The binder covers a helical stretch of Cas2, where an isoleucine lies among charged and polar side chains. This target is a CRISPR-associated endoribonuclease from Spirosomataceae bacterium TFI 002, and the binder is a 120-residue nanobody. Nothing here is measured in a lab: the structures are computed, and each effect is judged from the modelled interface.

Target sequence: MLYLISYDIENDRLRTKVAKTLEKAQLQRIQYSVFLGEVSEKNLKDISIRIEKIRSEASDFNVICIPLHQPVIDTIFEIGDQPIDWAYFKGEKDFLII

Starting nanobody: QVQLQESGGGLVQAGGSLRLSCAASGSTDNVYLMDWDRQAPGKQRELVATIYKSGSTNYADSVKGRFTISRDNAKNTVYLQMNSLKPEDTAVYYCNAGEIDDDDDITDYWGQGTQVTVSS

Predicted complex (target, then binder):
């Protein structure tokens, strides 16, 4: 399942730990505190366990996980000069060697 | 070591209520979440509700407003209060505990399950 994971974490060290957790789970950072990637149910649970351990040491710590089904993806509005590469995230695009 | 024992399942008519219990024993200090999952015959297991060590909760859409997960710290027990039961809630309900140790190794512990049957 494709997930968008966003966080708002005051403590810089804990924010870095959450970001590393998401990177190790092979999610891609698409904005400062926003990650996107394919996550299995098992891996989402593992991420949740790791994030809860990180949070139990702090306050001012919020994380949301949003499943993105195809109908939702089709309705997303984007404004700016760095559009999301949806073909890549849906697995329709490979690396370009040229 | 974490052992989980579910109880409170049974047969109930649609619109009725049940309360499931999951008693945790052993070394629970590294348990960071507990889930209720369910599996109907011939279907994949699905997440029903989660309670985190901090007390935050999450629910599957199909049970929001009808089910409540809670914890009694003194008894080391997690509950699932199931109200307004529907025939589609019929399943084996499993308790799960998610542990992460100091080496960042994750272990899932499962109970044996308790049957919930909702007749129409």

Residues are numbered sequentially along each chain, not by an antibody scheme. Each mutant is made from, and compared with, the parent sequence, meaning the best design so far.

## L33F and Y52F

Binder L33 in CDR1 rests against target K45 and I49, and binder Y52 in CDR2 against target S48 and E52. Would a mutant with L33F and Y52F lose grip on the target?

Prediction: Yes, its grip is expected to loosen greatly. No reliable bound arrangement emerges, and both swaps are dropped. A rigid ring at 33 may crowd the helix, but that cannot be separated from losing the hydroxyl at 52.

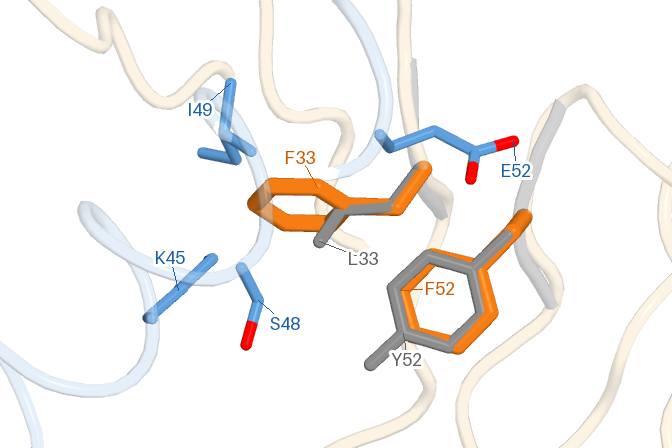
L33F and Y52F laid onto the parent's pose, with old side chains gray, new ones orange, and target K45, S48, I49 and E52 blue. Throughout, dashed lines are the polar contacts of just the one model drawn; the text goes by what most predictions agree on, which may be fewer bonds.

## G98V

Binder G98 in CDR3 only grazes target I49. Does G98V give better affinity than the parent sequence has?

Prediction: No, predicted affinity is far poorer. The mutant cannot be placed with confidence and is set aside. Valine may need room, or a backbone shape, that this glycine site does not offer.

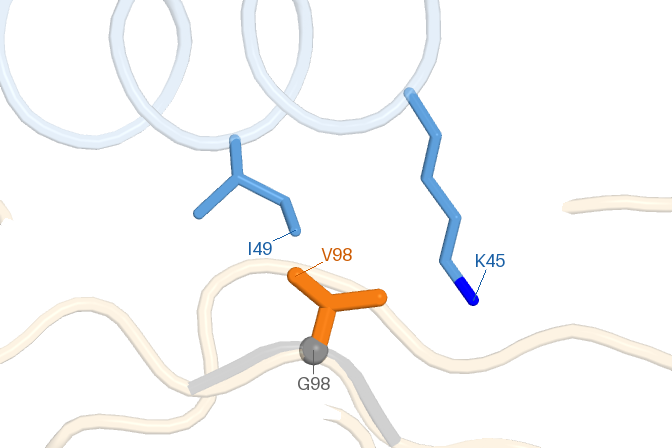
G98V laid onto the parent's pose, beside target K45 and I49.

## Y32L and N96S

Binder Y32 in CDR1 lies against target E52 and K53, while binder N96 in CDR3 hydrogen-bonds to target K45. Is Y32L with N96S worth making?

Prediction: Probably not; binding is predicted to fall, so the parent stays. L32 touches the same residues plus target I49, and S96 keeps the hydrogen bond. However, binder K53 no longer leans on target E52, nor binder I100 on target R50. The smaller side chains may shift the loops, though neither swap can be blamed alone.

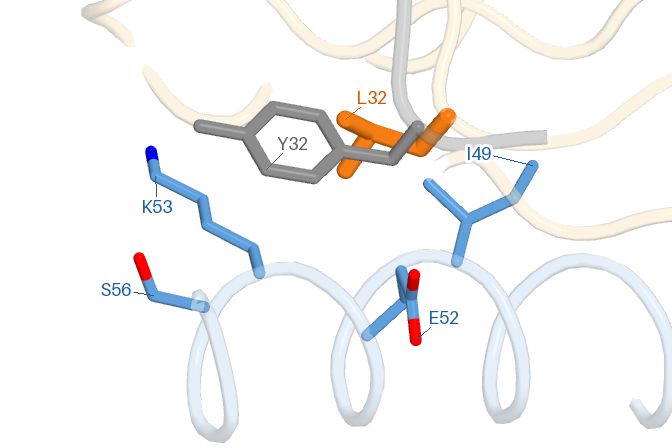
Y32L with target I49, E52, K53 and S56.

## L33P

Binder L33 touches target K45 and I49. Does the L33P mutant still hold onto the target as well as before?

Prediction: No, its modelled hold is weaker, and it is not kept. P33 retains both contacts, and new packing appears between binder D35 and target K45, and binder L47 and target E41. Yet binder Y32 leaves target E52 and K53, and binder Y52 leaves target E52. Proline's constrained backbone may tilt the nanobody away from that end of the site.

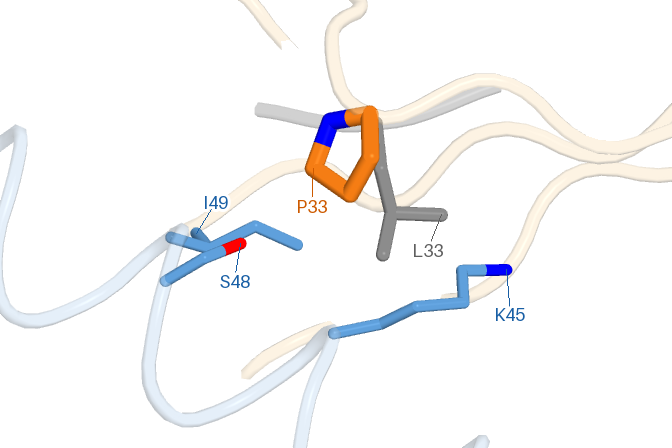
L33P with target K45, S48 and I49, the old binder laid onto the new pose.

## D101Y

Binder D101 in CDR3 has a backbone hydrogen bond with target K53. Is complex formation favoured or disfavoured by D101Y?

Prediction: Neither; computed binding is about the same, and the parent is retained. Y101 only brushes target K53, and binder D104 loses its salt bridge to that lysine. The contacts do not explain why this costs so little.

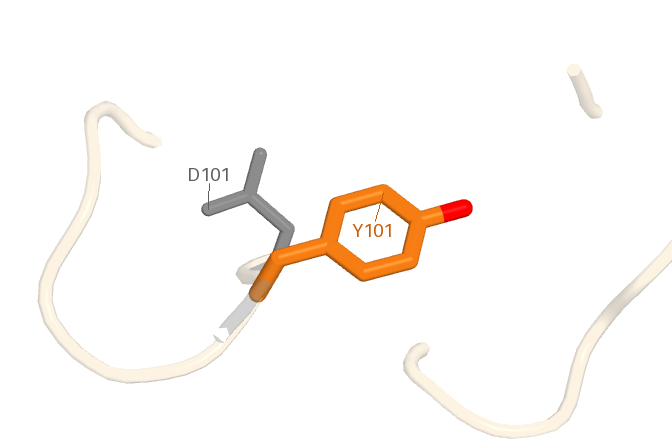
D101Y, with no target residue near enough to be drawn.

## Y32P

The ring of binder Y32 lies along target E52 and K53. How does Y32P alter the way the binder recognises the target?

Prediction: Recognition is expected to worsen, so the swap is dropped. P32 touches target I49 and E52 but no longer reaches target K53. Binder L33 gains contact with target S48, while binder S54 loses a hydrogen bond to target E52. Proline probably cannot replace tyrosine's broad surface.

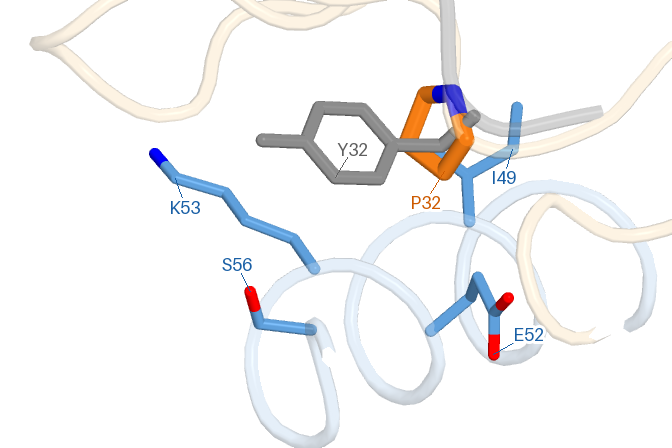
Y32P with target I49, E52, K53 and S56.

## Y32K

Binder Y32 contacts both an acid and a base, target E52 and K53. If the Y32K mutant were made, would it lose grip?

Prediction: Yes, its modelled grip loosens sharply. It has no dependable pose, and tyrosine stays. Lysine could pair with the glutamate, but it lacks the ring and may be repelled by target K53.

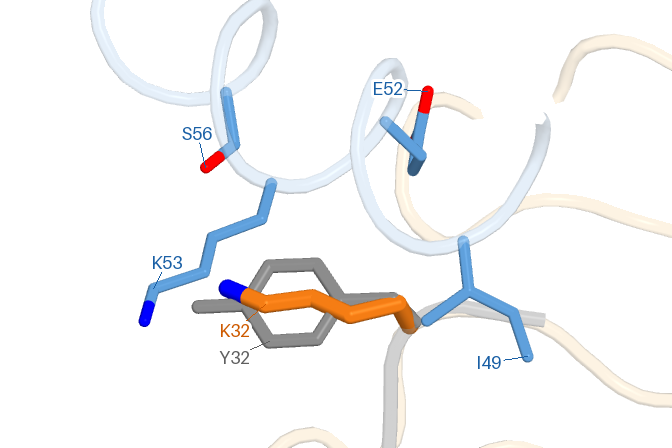
Y32K laid onto the parent's pose, near target I49, E52, K53 and S56.

## Y52L and D105N

Binder Y52 sits against target S48 and E52, whereas binder D105 in CDR3 makes no lasting target contact. Does Y52L with D105N give better affinity than the parent sequence has?

Prediction: Yes, predicted affinity is better, and this mutant becomes the parent sequence. L52 touches only target E52, and N105 still has no steady partner, so the contacts do not explain the gain. Leucine may fit more easily, or removing a charge may ease repulsion within the aspartate-rich CDR3. Either swap could be responsible.

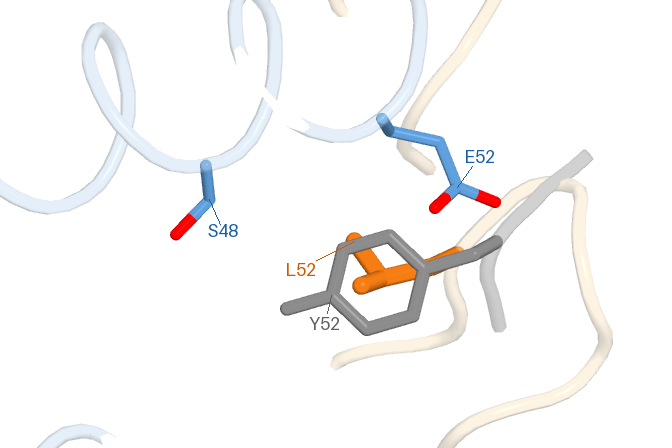
Y52L with target S48 and E52.

## S54P and N96S

Binder S54 in CDR2 holds target E52 through backbone and side-chain hydrogen bonds, and binder N96 bonds to target K45. Is S54P with N96S worth a try?

Prediction: Probably not; binding is predicted to fall steeply. No convincing complex forms, and neither swap is kept. Proline has neither a backbone NH nor a hydroxyl, so it could disrupt the bonds to target E52, although N96S may contribute too.

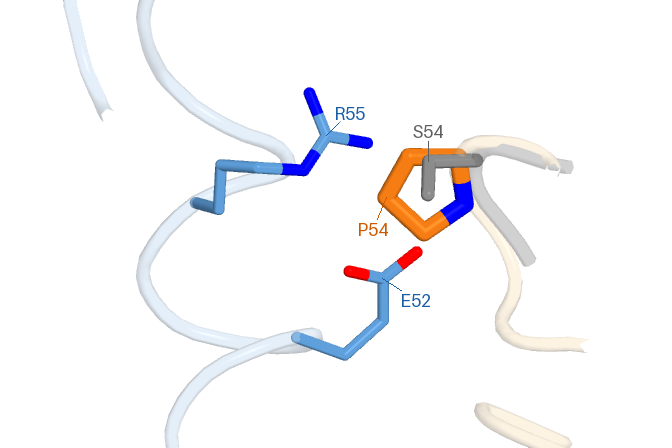
S54P laid onto the parent's pose, beside target E52 and R55.

## S54V

Binder S54 is hydrogen-bonded to target E52. With S54V alone, does the nanobody hold on as well as before?

Prediction: No, it is expected to hold on far less well. Its position on the target is uncertain, and the parent stands. Valine removes the hydroxyl and branches at the beta carbon, right beside the backbone, where it may distort the CDR2 turn.

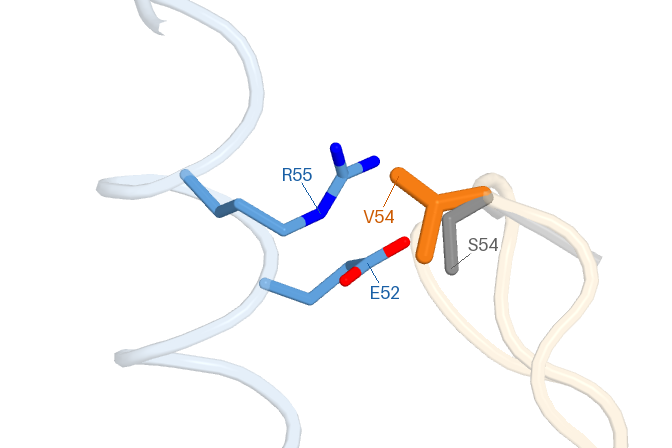
S54V laid onto the parent's pose, beside target E52 and R55.

## K53Y

Binder K53 in CDR2 leans on target E52 and shares a backbone hydrogen bond with it. Does K53Y favour or disfavour complex formation?

Prediction: Formation is computed to be strongly disfavoured. The mutant finds no trustworthy pose and is discarded. Tyrosine removes a positive charge near the glutamate, and its ring may fit poorly where a flexible chain lies in the parent.

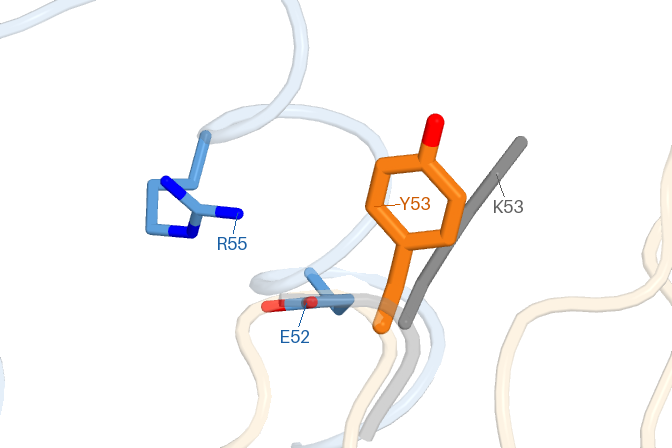
Binder K53Y laid onto the parent's pose, near target E52 and R55.

## S54T

The hydroxyl of binder S54 bonds to target E52, alongside a backbone hydrogen bond. How does S54T alter recognition of the target?

Prediction: Modelled recognition worsens greatly, with no settled placement, so the swap is not adopted. Threonine keeps a hydroxyl but shares valine's beta branch. Their similar outcomes suggest that shape near the backbone matters more here than the hydroxyl does.

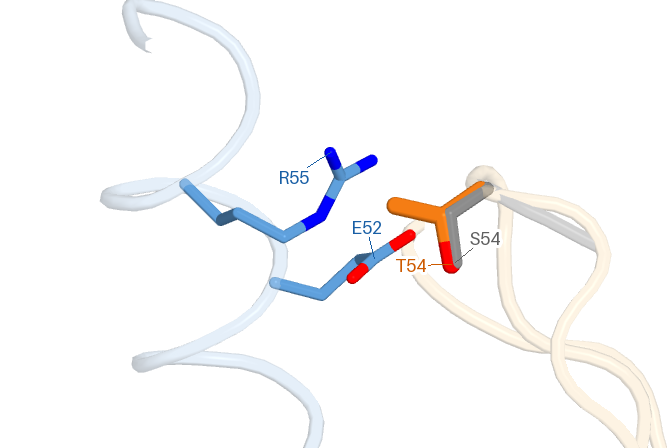
S54T laid onto the parent's pose, beside target E52 and R55.

## M34T and L52A

Binder M34 in CDR1 has no regular target contact, and binder L52 touches target E52. Would M34T with L52A cost the nanobody grip?

Prediction: Yes, its grip is predicted to loosen, and both swaps are left behind. T34 makes no steady contact either, and A52 still touches target E52. Binder L33 trades target K45 for S48, and binder S54 gains a hydrogen bond to target R55, but binder K53 loses both its backbone bond and its packing with target E52. Either smaller side chain might leave the loops less well supported.

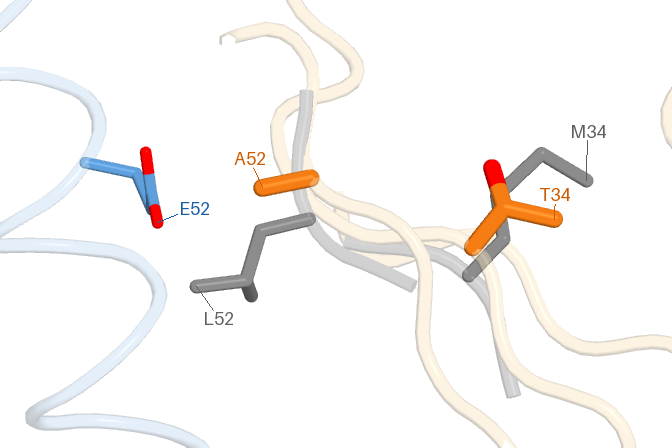
L52A and M34T with target E52.

## E99M and I106Y

In CDR3, binder E99 has no consistent target partner, while binder I106 nestles against target D46, I49 and R50. Does E99M with I106Y improve on the parent's affinity?

Prediction: No, computed affinity is much poorer. No credible pose results, and the parent is unchanged. Tyrosine may be too large for the space isoleucine fills, though E99M could also disturb the loop.

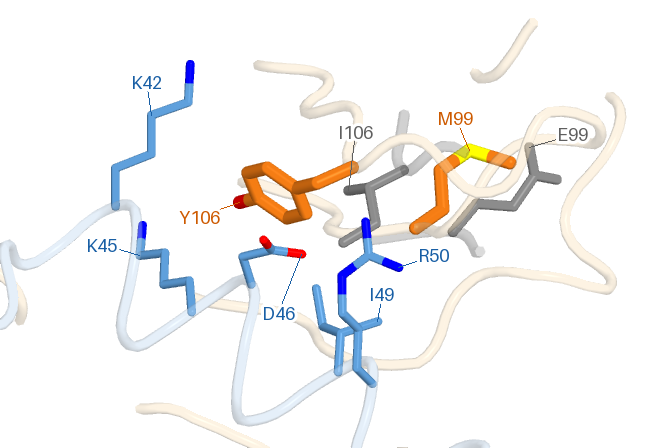
I106Y and E99M with target K42, K45, D46, I49 and R50.

## L33R

Binder L33 rests against target K45 and I49. Is L33R worth making?

Prediction: Probably, yes. A gain in binding is predicted, and the swap joins Y52L and D105N in the parent sequence. R33 keeps both contacts and adds a hydrogen bond to target S48. Its flexible carbon chain likely stands in for leucine while its polar tip reaches the serine, apparently outweighing any repulsion from target K45.

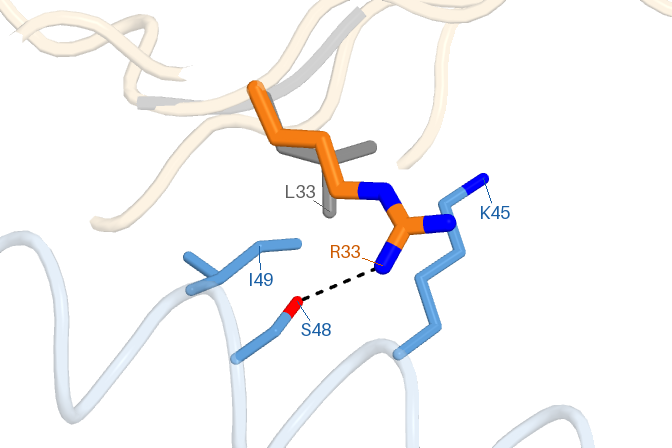
L33R with target K45, S48 and I49.

## S54L

In this parent, binder S54 hydrogen-bonds to target E52 and R55 and also has its backbone bond to E52. Does the S54L mutant hold on as well as before?

Prediction: Yes, and its modelled hold is even better, so the swap is kept. L54 preserves the backbone bond and lies against target E52, R55 and S56. Leucine branches one carbon farther out than valine or threonine, which may spare the turn while adding contact surface. Those swaps were made without R33, however, so the comparison is imperfect.

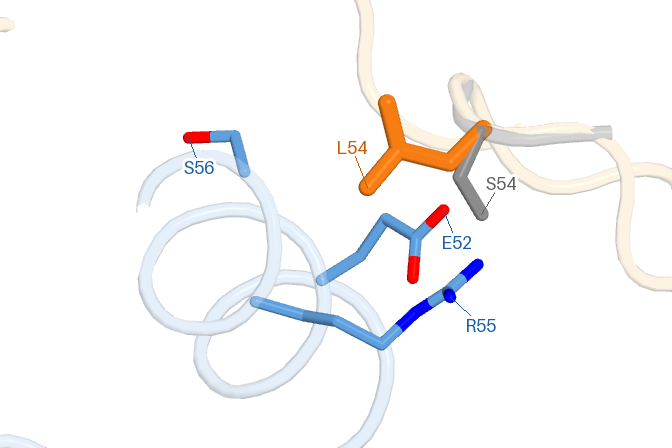
S54L with target E52, R55 and S56.

## Which design comes out best?

The best design carries L33R, Y52L, S54L and D105N. It is predicted to bind far better than the starting nanobody, and its interface is modelled with confidence.

Final sequence: QVQLQESGGGLVQAGGSLRLSCAASGSTDNVYRMDWDRQAPGKQRELVATILKLGSTNYADSVKGRFTISRDNAKNTVYLQMNSLKPEDTAVYYCNAGEIDDDDNITDYWGQGTQVTVSS

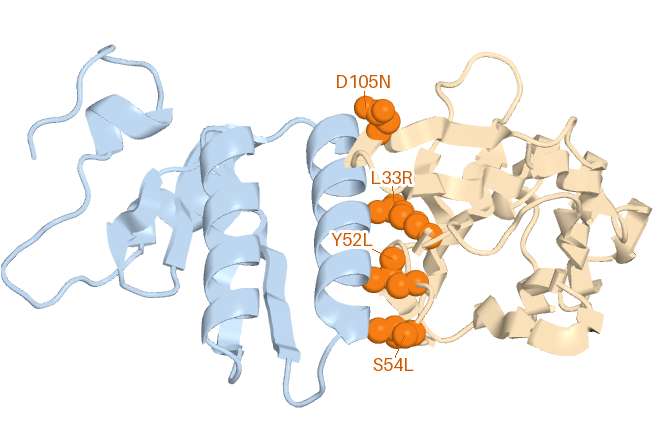
The whole final complex, with the target pale blue, the binder pale orange, and side chains that differ from the start as orange spheres.

## What does this target want from a binder?

The predictions favour nonpolar contact around target I49, bordered by polar partners. Binder I100 and I106 cover target I49 and R50. Target K45 meets salt bridges from binder D35 and D108 and a hydrogen bond from binder N96. Farther along the helix, binder K53 and L54 make backbone hydrogen bonds with target E52, and binder S56 bonds to target R55. Many of these roles rest on modelled contacts rather than isolated swaps.

On the binder, the favoured choices are an aromatic ring at 32, a long chain with a hydrogen-bonding tip at 33, glycine at 98, lysine at 53 and leucine at 54. Leucine at 52 and asparagine at 105 are supported only as a pair. Position 101 tolerates tyrosine without benefit.

The predictions argue against proline at binder positions 32 and 33, lysine at 32, tyrosine at 53, beta-branched residues at 54 and valine at 98. Phenylalanine at 33, alanine at 52, proline at 54, serine at 96 and tyrosine at 106 also warrant caution, though each appears only alongside another swap.